Annotated trials of a small designed binder against a FecR domain-containing protein

The target is a FecR domain-containing protein from Pseudomonadota, and the sequence below may be only one domain of it. FecR-type proteins are best known for helping bacteria sense iron and switch on its uptake. The binder is a minibinder, a single small chain of 63 residues. Nothing here has been tested in the laboratory: the structures are computed, and every effect on binding is a model's prediction.

Target sequence: MSLDTQTAVDITFDATQRLLHLRAGEILVTTHPDRLNRPLRVQTEQGVIRPVGTRFSVRQEANACRVSVFAGAVDVRPREAGSDLRVTAGQTVRFDRLGVSPATPLPAGAGDWAHGVLRVERMPLAAFVEELNRYRRGWLRCDPQVGPLLISGAFQLRDTDLVLSAVSQALPVQVVYRTRYWVTLQPRAV

Starting binder sequence: MRGRVFLFREPIGPDRARYTFVPVWQVAPNEYFFFFLEPLDAPADSEEVVRAFRRAQREAAAQ

In silico complex, binder last:
């Protein structure tokens, strides 16, 4: 999420959905098509945004919510409306509790965010490491013992060392920096 | 299915930090799903961010 100084986001996961409750400020969200069958939803004061394999931003304003779609689509449901409105890539809308404004084009350059995200689905860790290394200098390698572990999701490539850190905390692997340009992923010792 | 949330904090100024929430689910014994949220810039000791993180961790663990 990229927001100014006053941000409040609540995160709730259950068996049917993953809910982000934006209470104040602005978030930028990247999702991917998901075989987990648990959609991500963003709730605001004005209603609910349901992404469909997308990259989008949501800004909570005083009396409205602004939604900008950079890739894919979202469904927007105002709290007091009876139906969804689909907003597609390249468009921005504002909505309140009652309805959705006419869509307008995104500003020039707004889609550059699509180049900063790596989306993968059931990718072997070995292949994931090869893809990640395209955004780094040096040699990043994966021990064959952990190579078959599968990774899905959307990864912010702004800081690939952060990605490696998250992988090592979640998977039974460790990241060894032999130098800043020579990095290996290997099984974690018990 | 078990979920965890990681919070990364990076100093970006005297009183400012950048926070990244990373929900992760283990969807099978050898399969993991990551969702990197966009970084959030906030006060370096933001109690609201920490409370949101702890709530998210409890919710993820209760699955």
């Amino acid at each position: 999420m990229s927001l100014d100084t006053q941000t409040a986001v609540d995160i709730t996961f259950d068996a049917t959905q993953r809910l982000l409750h934006l209470r104040a400020g602005e978030i930028l969200v990247t999702t991917h098509p998901d075989r987990l069958n648990r959609p991500l939803r963003v709730q605001t004061e004005q209603g609910v945004i349901r992404p469909v394999g997308t990259r989008f931003s949501v800004r909570q304003e005083a009396n409205a919510c602004r939604v900008s779609v950079f890739a894919g689509a979202v469904d927007v449901r105002p709290r007091e409306a009876g139906s969804d409105l689909r907003v597609t890539a390249g468009q921005t809308v504002r909505f309140d509790r009652l309805g959705v404004s006419p869509a307008t084009p995104l500003p020039a350059g707004a889609g550059d965010w699509a180049h900063g995200v790596l989306r993968v689905e059931r990718m072997p860790l070995a292949a994931f490491v090869e893809e990640l290394n395209r955004y780094r200098r040096g040699w990043l390698r994966c021990d064959p013992q952990v190579g078959p572990l599968l990774i899905s999701g959307a990864f912010q490539l702004r800081d690939t060392d952060l990605v490696l850190s998250a992988v090592s905390q979640a998977l039974p692997v460790q990241v060894v920096y032999r130098t800043r340009y020579w990095v290996t992923l290997q099984p974690r010792a018990v | 299915m078990r979920g965890r949330v990681f919070l990364f904090r990076e100093p970006i100024g005297p009183d400012r930090a950048r926070y990244t929430f990373v929900p992760v689910w283990q969807v099978a014994p050898n399969e993991y799903f990551f969702f990197f949220l966009e970084p959030l810039d906030a006060p370096a000791d933001s109690e609201e961010v920490v409370r949101a993180f702890r709530r998210a961790q409890r919710e993820a663990a209760a699955q």

The site on the target has two main parts. One is a strand running from Leu150 to Phe155, and the other is a helical stretch from Asp161 to Ala170 that offers Leu162, Ala166, Val167 and Ala170 as greasy surface. Glu121 and Arg122, on a neighbouring strand, add charge at one side, and Arg158 and Asp159 add more near the helix.

In the starting model, the binder's third strand runs beside the target strand. The backbones of the binder's Asn30, Tyr32, Phe34 and Phe36 hydrogen-bond with the backbones of the target's Leu150, Ser152 and Ala154. The side chains of Phe34 and Phe36 pack against Phe155 and the helix, while the binder's Glu31 forms a salt bridge with the target's Arg122. From the binder's first strand, Phe6 and Phe8 also pack on the helix. Each trial below changes the best design so far, called the current lead, and is compared with it.

Trial 1 makes one replacement on the binder's first strand, glutamate 10 to arginine. The variant ranks better than the starting design and becomes the current lead. Glu10 forms a salt bridge with the target's Arg158 but also sits close to Asp159, which carries the same negative charge. Arg10 pairs with Asp159 instead, and the binder's Glu38 now forms a salt bridge with Arg158. A likely reason for the gain is that a clash of like charges gives way to an attraction.

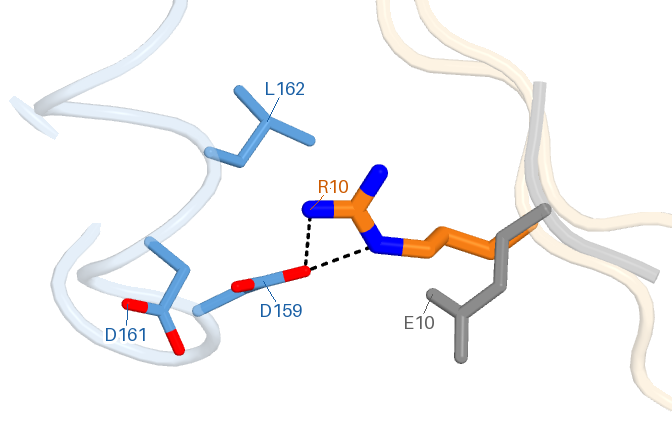
Glutamate 10 to arginine, with the old binder laid onto the new pose: old side chain gray, new one orange, and the target's Asp159, Asp161 and Leu162 blue. Here and below, any dashes link polar atoms that lie close in one sampled model; only those that persist from model to model count as bonds in the text.

Trial 2 turns to the third strand, with phenylalanine 33 to arginine. This replacement is predicted to be neutral, so the current lead stays as it was. Phe33 packs on the target's Ser152 and Gly153. Arg33 keeps the contact with Ser152 and adds a salt bridge with Glu121, but the pose shifts and the binder's Glu38 loses its contacts with Trp113, Gln156 and Arg158. The new charge pairing may be offset by those losses.

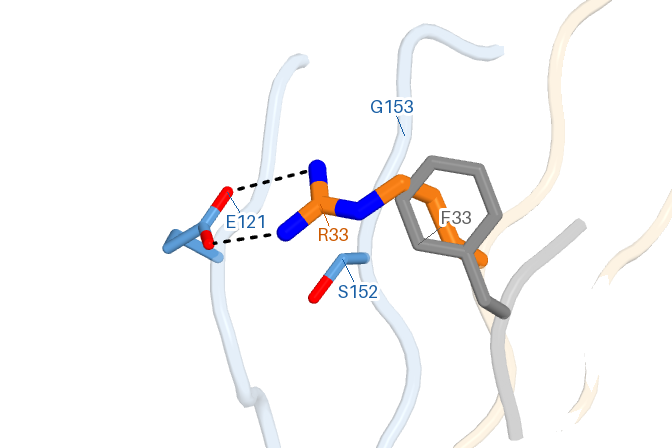
Phenylalanine 33 to arginine, with the target's Glu121, Ser152 and Gly153.

Trial 3 tests phenylalanine 36 to serine, further along the same strand. By the score, the variant is inferior to the current lead, and it is set aside. Phe36 packs on the target's Phe155, Gln156, Leu162, Val163 and Ala166, and its backbone bonds with that of Ala154. Ser36 keeps only a packing contact with Ala154. Serine is probably too small and too polar to fill the greasy space that the ring occupies.

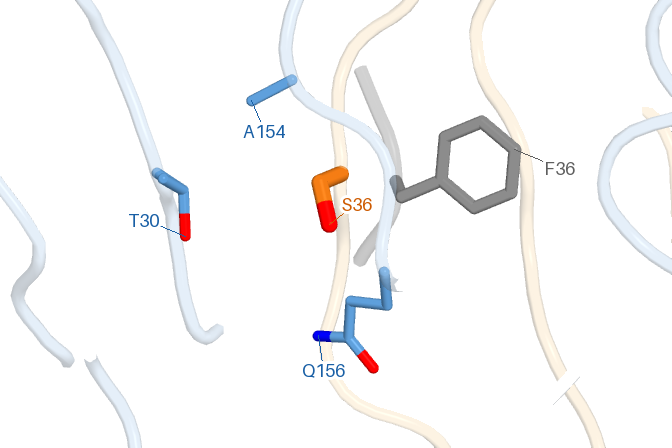
Phenylalanine 36 to serine, with the old binder laid onto the new pose and the target's Thr30, Ala154 and Gln156 drawn.

Trial 4 makes three replacements together: proline 23 to tryptophan, phenylalanine 33 to arginine, and alanine 52 to arginine. The combination ranks better, and all three are carried forward in the new current lead. Arg33 again forms a salt bridge with the target's Glu121 and packs on Ser152, with the same shift of pose and the same losses at Glu38 as in trial 2. Neither Trp23 nor Arg52 has a steady contact with the target. Since arginine 33 alone made little difference, the gain seems to need at least one of the other two, but the contacts do not show which, or how.

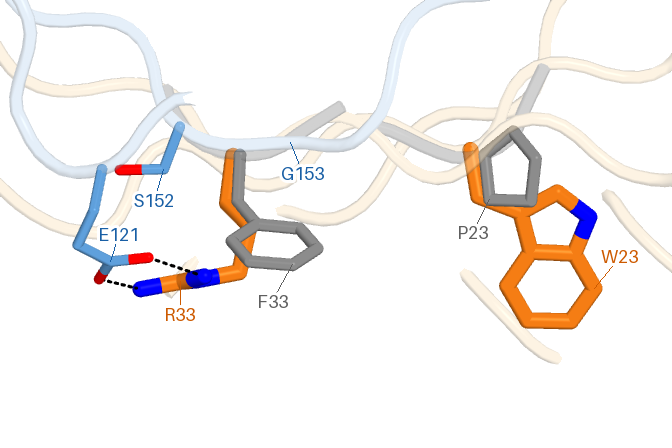
Proline 23 to tryptophan and phenylalanine 33 to arginine, with the target's Glu121, Ser152 and Gly153.

Trial 5 returns to position 36, with phenylalanine 36 to isoleucine. It ranks far worse than the current lead, which is kept. In the lead, Phe36 packs on the target's Phe155 and Leu162. With Ile36, the model no longer settles on a confident placement of the binder, so there are no contacts to compare. Isoleucine is greasy too, so the loss suggests that the size or flat aromatic shape of phenylalanine matters here.

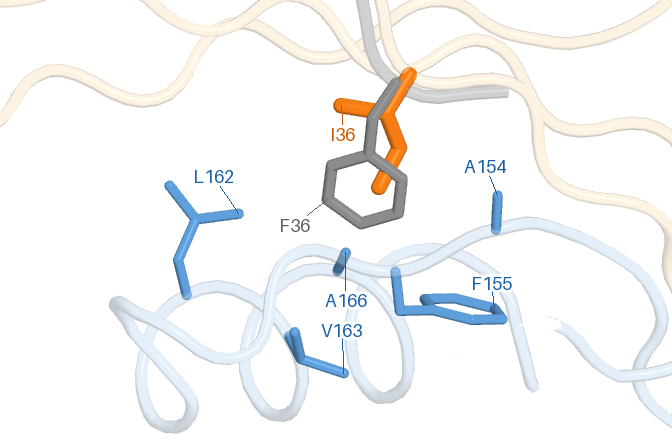
Phenylalanine 36 to isoleucine, with the target's Ala154, Phe155, Leu162, Val163 and Ala166.

Trial 6 swaps one positive side chain for another, arginine 33 to lysine. The replacement is predicted to be neutral, and the current lead does not change. Both side chains pack on the target's Ser152, but the salt bridge between Arg33 and Glu121 is not seen with Lys33. That bridge is apparently not decisive, perhaps because lysine still brings a positive charge to the area.

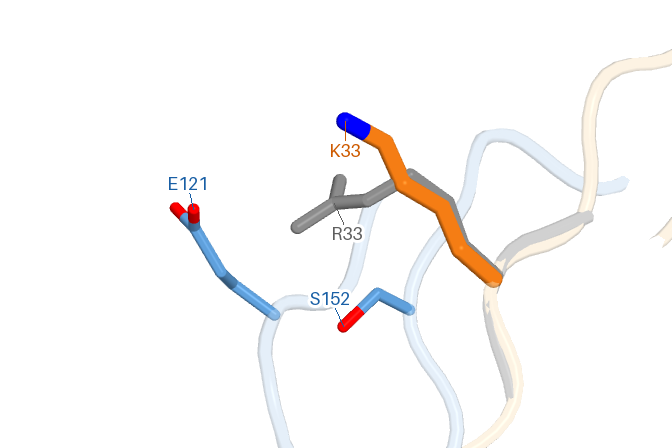
Arginine 33 to lysine, with the target's Glu121 and Ser152.

Trial 7 goes back to the first strand, with arginine 10 to glycine. This is expected to hurt binding badly, and the variant is dropped. Arg10 forms a salt bridge with the target's Asp159 and packs on Leu162. With Gly10, no reliable pose emerges. Glycine has no side chain with which to replace either the charge or the packing, which is the probable cause.

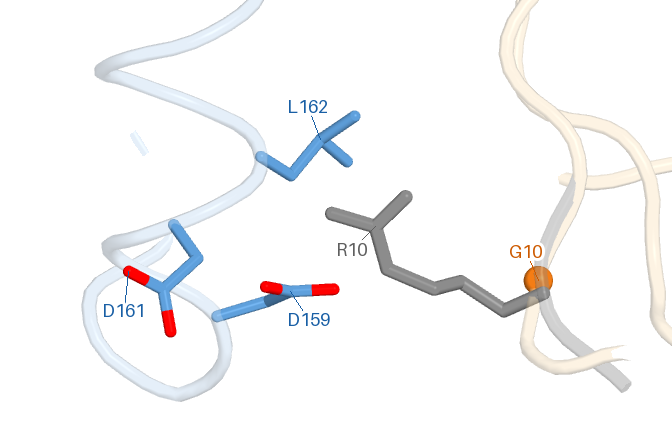
Arginine 10 to glycine, with the target's Asp159, Asp161 and Leu162.

Trial 8 places a charge at position 36: phenylalanine 36 to lysine. The result is predicted to be strongly deleterious, so the current lead stands. Phe36 packs on the target's Phe155 and Leu162, whereas Lys36 makes only a glancing contact with Gln156. The binder's Arg10 also loses its packing on Leu162. A charged chain is likely to be a poor match for this greasy pocket.

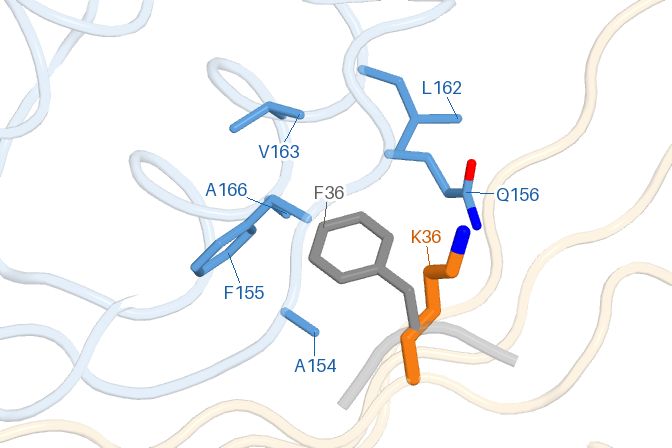
Phenylalanine 36 to lysine, with the target's Ala154, Phe155, Gln156, Leu162, Val163 and Ala166.

Trial 9 is a small change on the second strand, threonine 20 to serine. Even so, the variant ranks worse and is not kept. Both Thr20 and Ser20 pack on the target's Leu162, but the binder's Arg10 no longer packs there. Serine lacks threonine's methyl group, and that lost bit of greasy surface beside a leucine may be what costs the design.

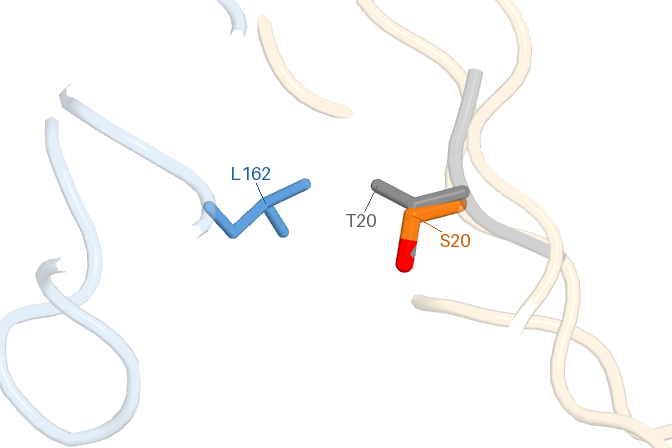
Threonine 20 to serine, with the target's Leu162.

Trial 10 replaces one greasy side chain with another, phenylalanine 8 to methionine. By the score the two are about equal, and the current lead remains. Phe8 packs on the target's Leu162, Ser165, Ala166 and Gln169, and Met8 keeps all of these but Gln169. Methionine is also large and nonpolar, which probably explains why the change is tolerated.

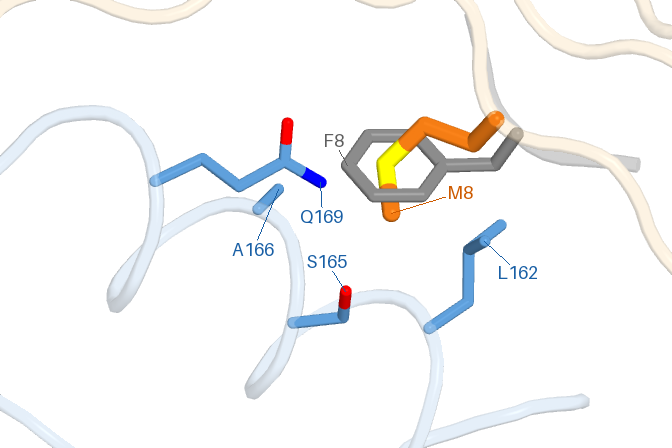
Phenylalanine 8 to methionine, with the target's Leu162, Ser165, Ala166 and Gln169.

Trial 11 reverses the charge at position 33, with arginine 33 to aspartate. The variant ranks far worse, and the lead is unchanged. Arg33's salt bridge with the target's Glu121 is gone, and Asp33 scarcely meets Ser152, although the binder's Asn30 gains packing on Leu149. Putting a negative side chain near the negative Glu121 is a plausible source of the harm.

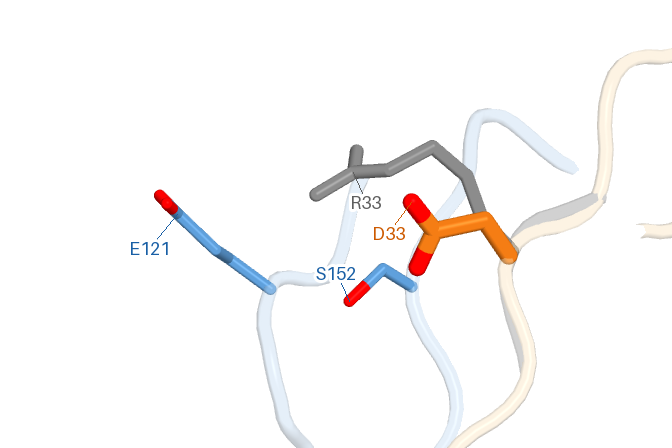
Arginine 33 to aspartate, with the target's Glu121 and Ser152.

Trial 12 adds a hydroxyl group on the first strand, through phenylalanine 6 to tyrosine. The replacement is predicted to be beneficial, and it is carried into a new current lead. Phe6 packs on the target's Gln169 and Ala170. Tyr6 keeps both contacts, and its side chain adds a hydrogen bond to the backbone of Gln169. Keeping the ring while gaining a polar contact may account for the improvement, even though Arg10 loses its packing on Leu162.

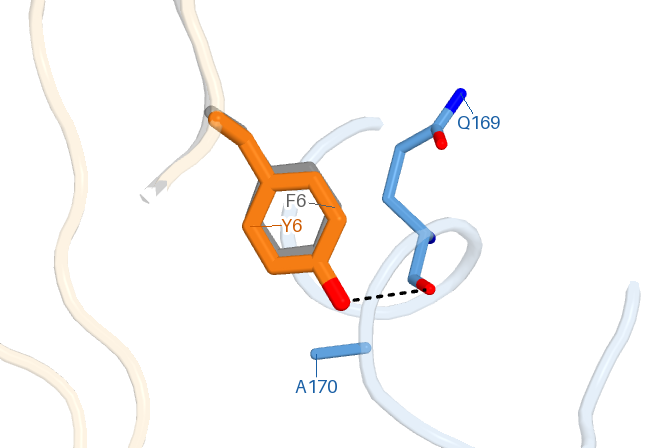
Phenylalanine 6 to tyrosine, with the target's Gln169 and Ala170.

Trial 13 examines tyrosine 19 to tryptophan, on the second strand. The change is predicted to be neutral, leaving the lead in place. Neither side chain has a steady contact with the target, which fits the small effect. Arg10 regains its packing on Leu162, with no clear benefit.

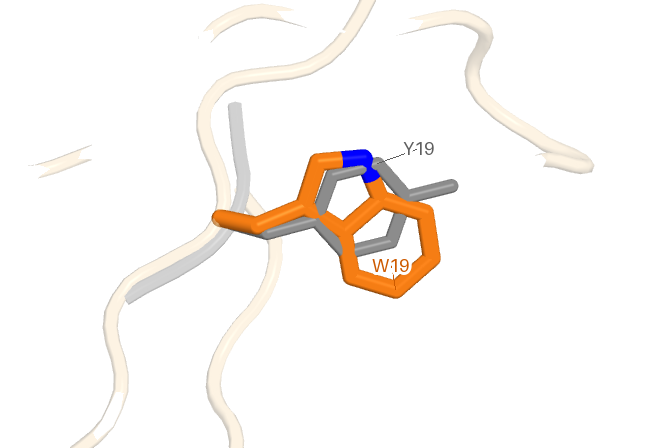
Tyrosine 19 to tryptophan, with no target residue close enough to be drawn.

Trial 14 combines tyrosine 6 to phenylalanine, phenylalanine 35 to glutamine, and glutamate 48 to aspartate. Together they rank about level with the current lead, which is retained. Phe6 still packs on the target's Gln169 and Ala170 but lacks tyrosine's hydrogen bond. The side chain of the binder's Arg4 now bonds to the backbone of Gln169, which may compensate. Positions 35 and 48 have no steady target contact before or after, and the separate effects cannot be untangled.

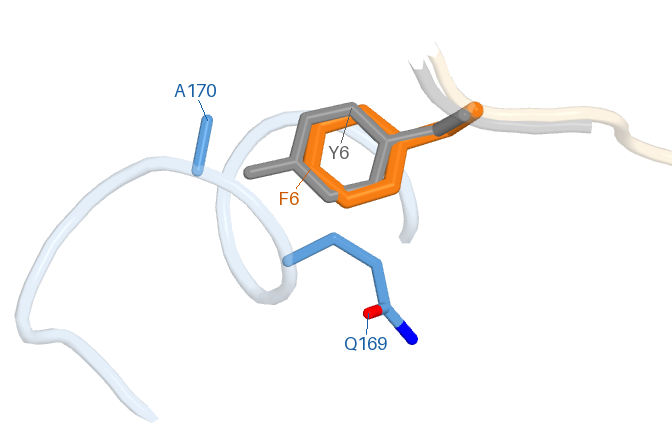
Tyrosine 6 to phenylalanine, with the target's Gln169 and Ala170.

Trial 15 keeps an aromatic ring at position 36, with phenylalanine 36 to tyrosine. It is nevertheless inferior by the score, and the lead holds. Phe36 packs on the target's Phe155 and Ala166, while Tyr36 packs on Phe155 and Leu162 in a shifted pose. The added hydroxyl is perhaps unwelcome in such greasy surroundings.

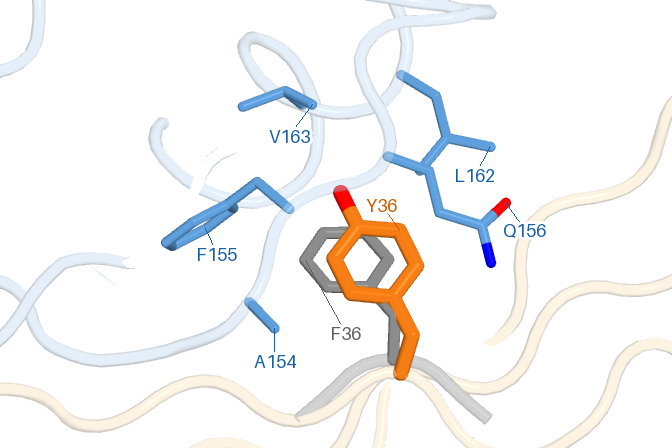
Phenylalanine 36 to tyrosine, with the old binder laid onto the new pose and the target's Ala154, Phe155, Gln156, Leu162 and Val163 drawn.

Trial 16 moves to the binder's helix, with alanine 62 to arginine. No real change in binding is predicted, and the current lead is kept. Position 62 has no steady contact with the target in either version. Arg10 again packs on Leu162, and again the ranking hardly moves.

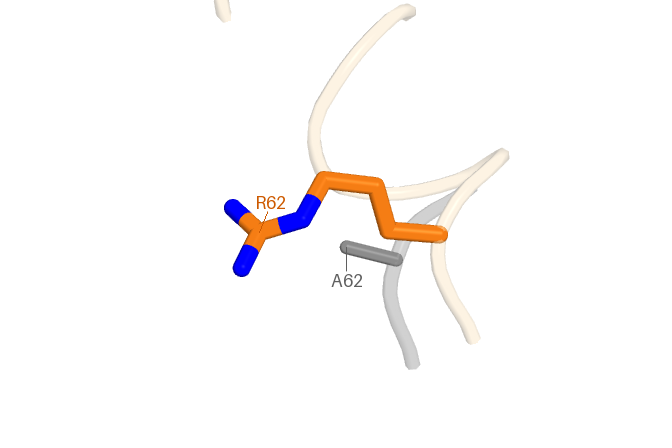
Alanine 62 to arginine, with no target residue close enough to be drawn.

Trial 17 alters the start of the first strand, with glycine 3 to valine. This one is expected to help, and the valine joins the current lead. Neither Gly3 nor Val3 has a steady contact with the target. Elsewhere, Arg10 packs on Leu162 and the binder's Tyr32 packs on Ala170. The first of these also appeared in trials that brought no gain, so the contacts do not clearly explain the result.

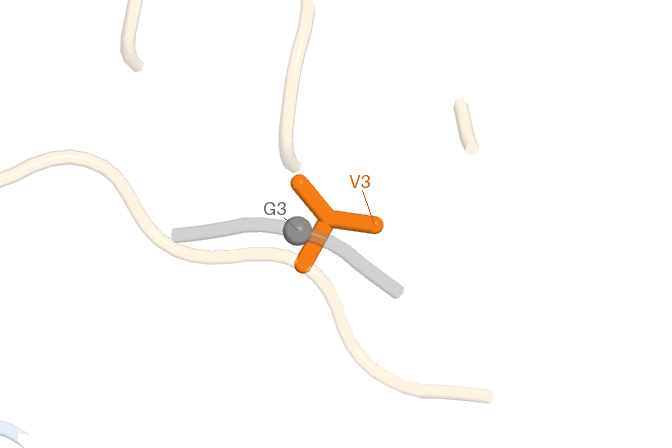
Glycine 3 to valine, with no target residue close enough to be drawn.

Trial 18 enlarges a ring on the third strand: phenylalanine 34 to tryptophan. The variant ranks far worse and is rejected. Phe34 packs on the target's Ile151, Phe155, Ala166, Val167, Ala170 and Leu171, and its backbone bonds with that of Ser152. With Trp34, the model finds no placement it can trust. The larger side chain may simply not fit in a space that phenylalanine already fills.

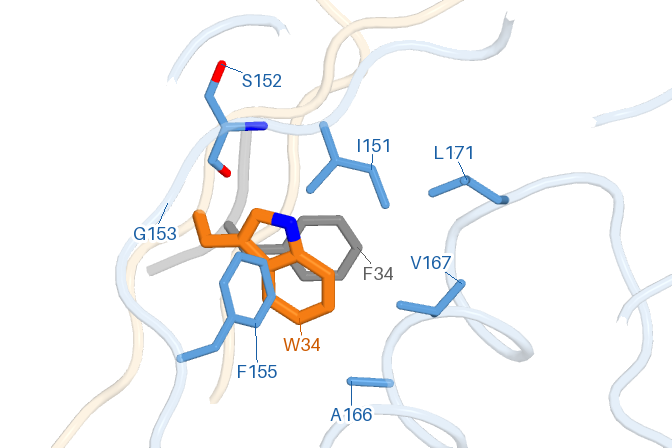
Phenylalanine 34 to tryptophan, with the variant laid onto the earlier design's pose and the target's Ile151, Ser152, Gly153, Phe155, Ala166, Val167 and Leu171 drawn.

The best design overall is therefore the lead from trial 17. It carries valine 3, tyrosine 6, arginine 10, tryptophan 23, arginine 33 and arginine 52, and it is predicted to rank far better than the starting design.

Final binder sequence: MRVRVYLFRRPIGPDRARYTFVWVWQVAPNEYRFFFLEPLDAPADSEEVVRRFRRAQREAAAQ

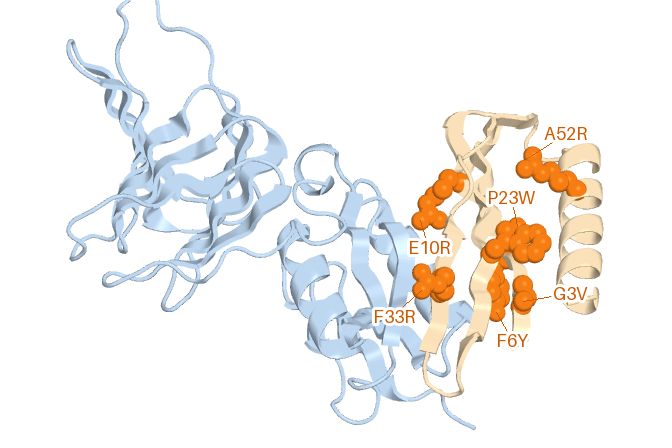
The whole final complex, with the target pale blue, the binder pale orange, and the side chains that differ from the start shown as orange spheres.

What this target wants, as far as the predictions go, is a binder strand lying along Leu150 to Ser152, with aromatic side chains reaching Phe155 and the helix. Position 36 favors phenylalanine: serine, isoleucine, lysine and even tyrosine all rank lower. Position 34 also favors phenylalanine, and tryptophan there is best avoided. Position 8 needs a large greasy side chain, and either phenylalanine or methionine serves. Position 6 suits an aromatic ring. Tyrosine gains over phenylalanine when changed alone, though its advantage is less certain because the combined reversal in trial 14 costs little.

Near Asp159, position 10 favors arginine over glutamate, and glycine is strongly disfavored. Position 20, beside Leu162, prefers threonine to the smaller serine. Position 33, near Glu121, accepts arginine, lysine or phenylalanine at similar rank, but a negative aspartate should be avoided. Glu31, which pairs with Arg122, and the backbone bonds of Asn30 and Tyr32 also belong to the final interface, though no trial tests those positions. Finally, residues away from the target can still matter: valine 3 is predicted to help, and tryptophan 23, arginine 52 or both seem to contribute, for reasons the contacts leave open.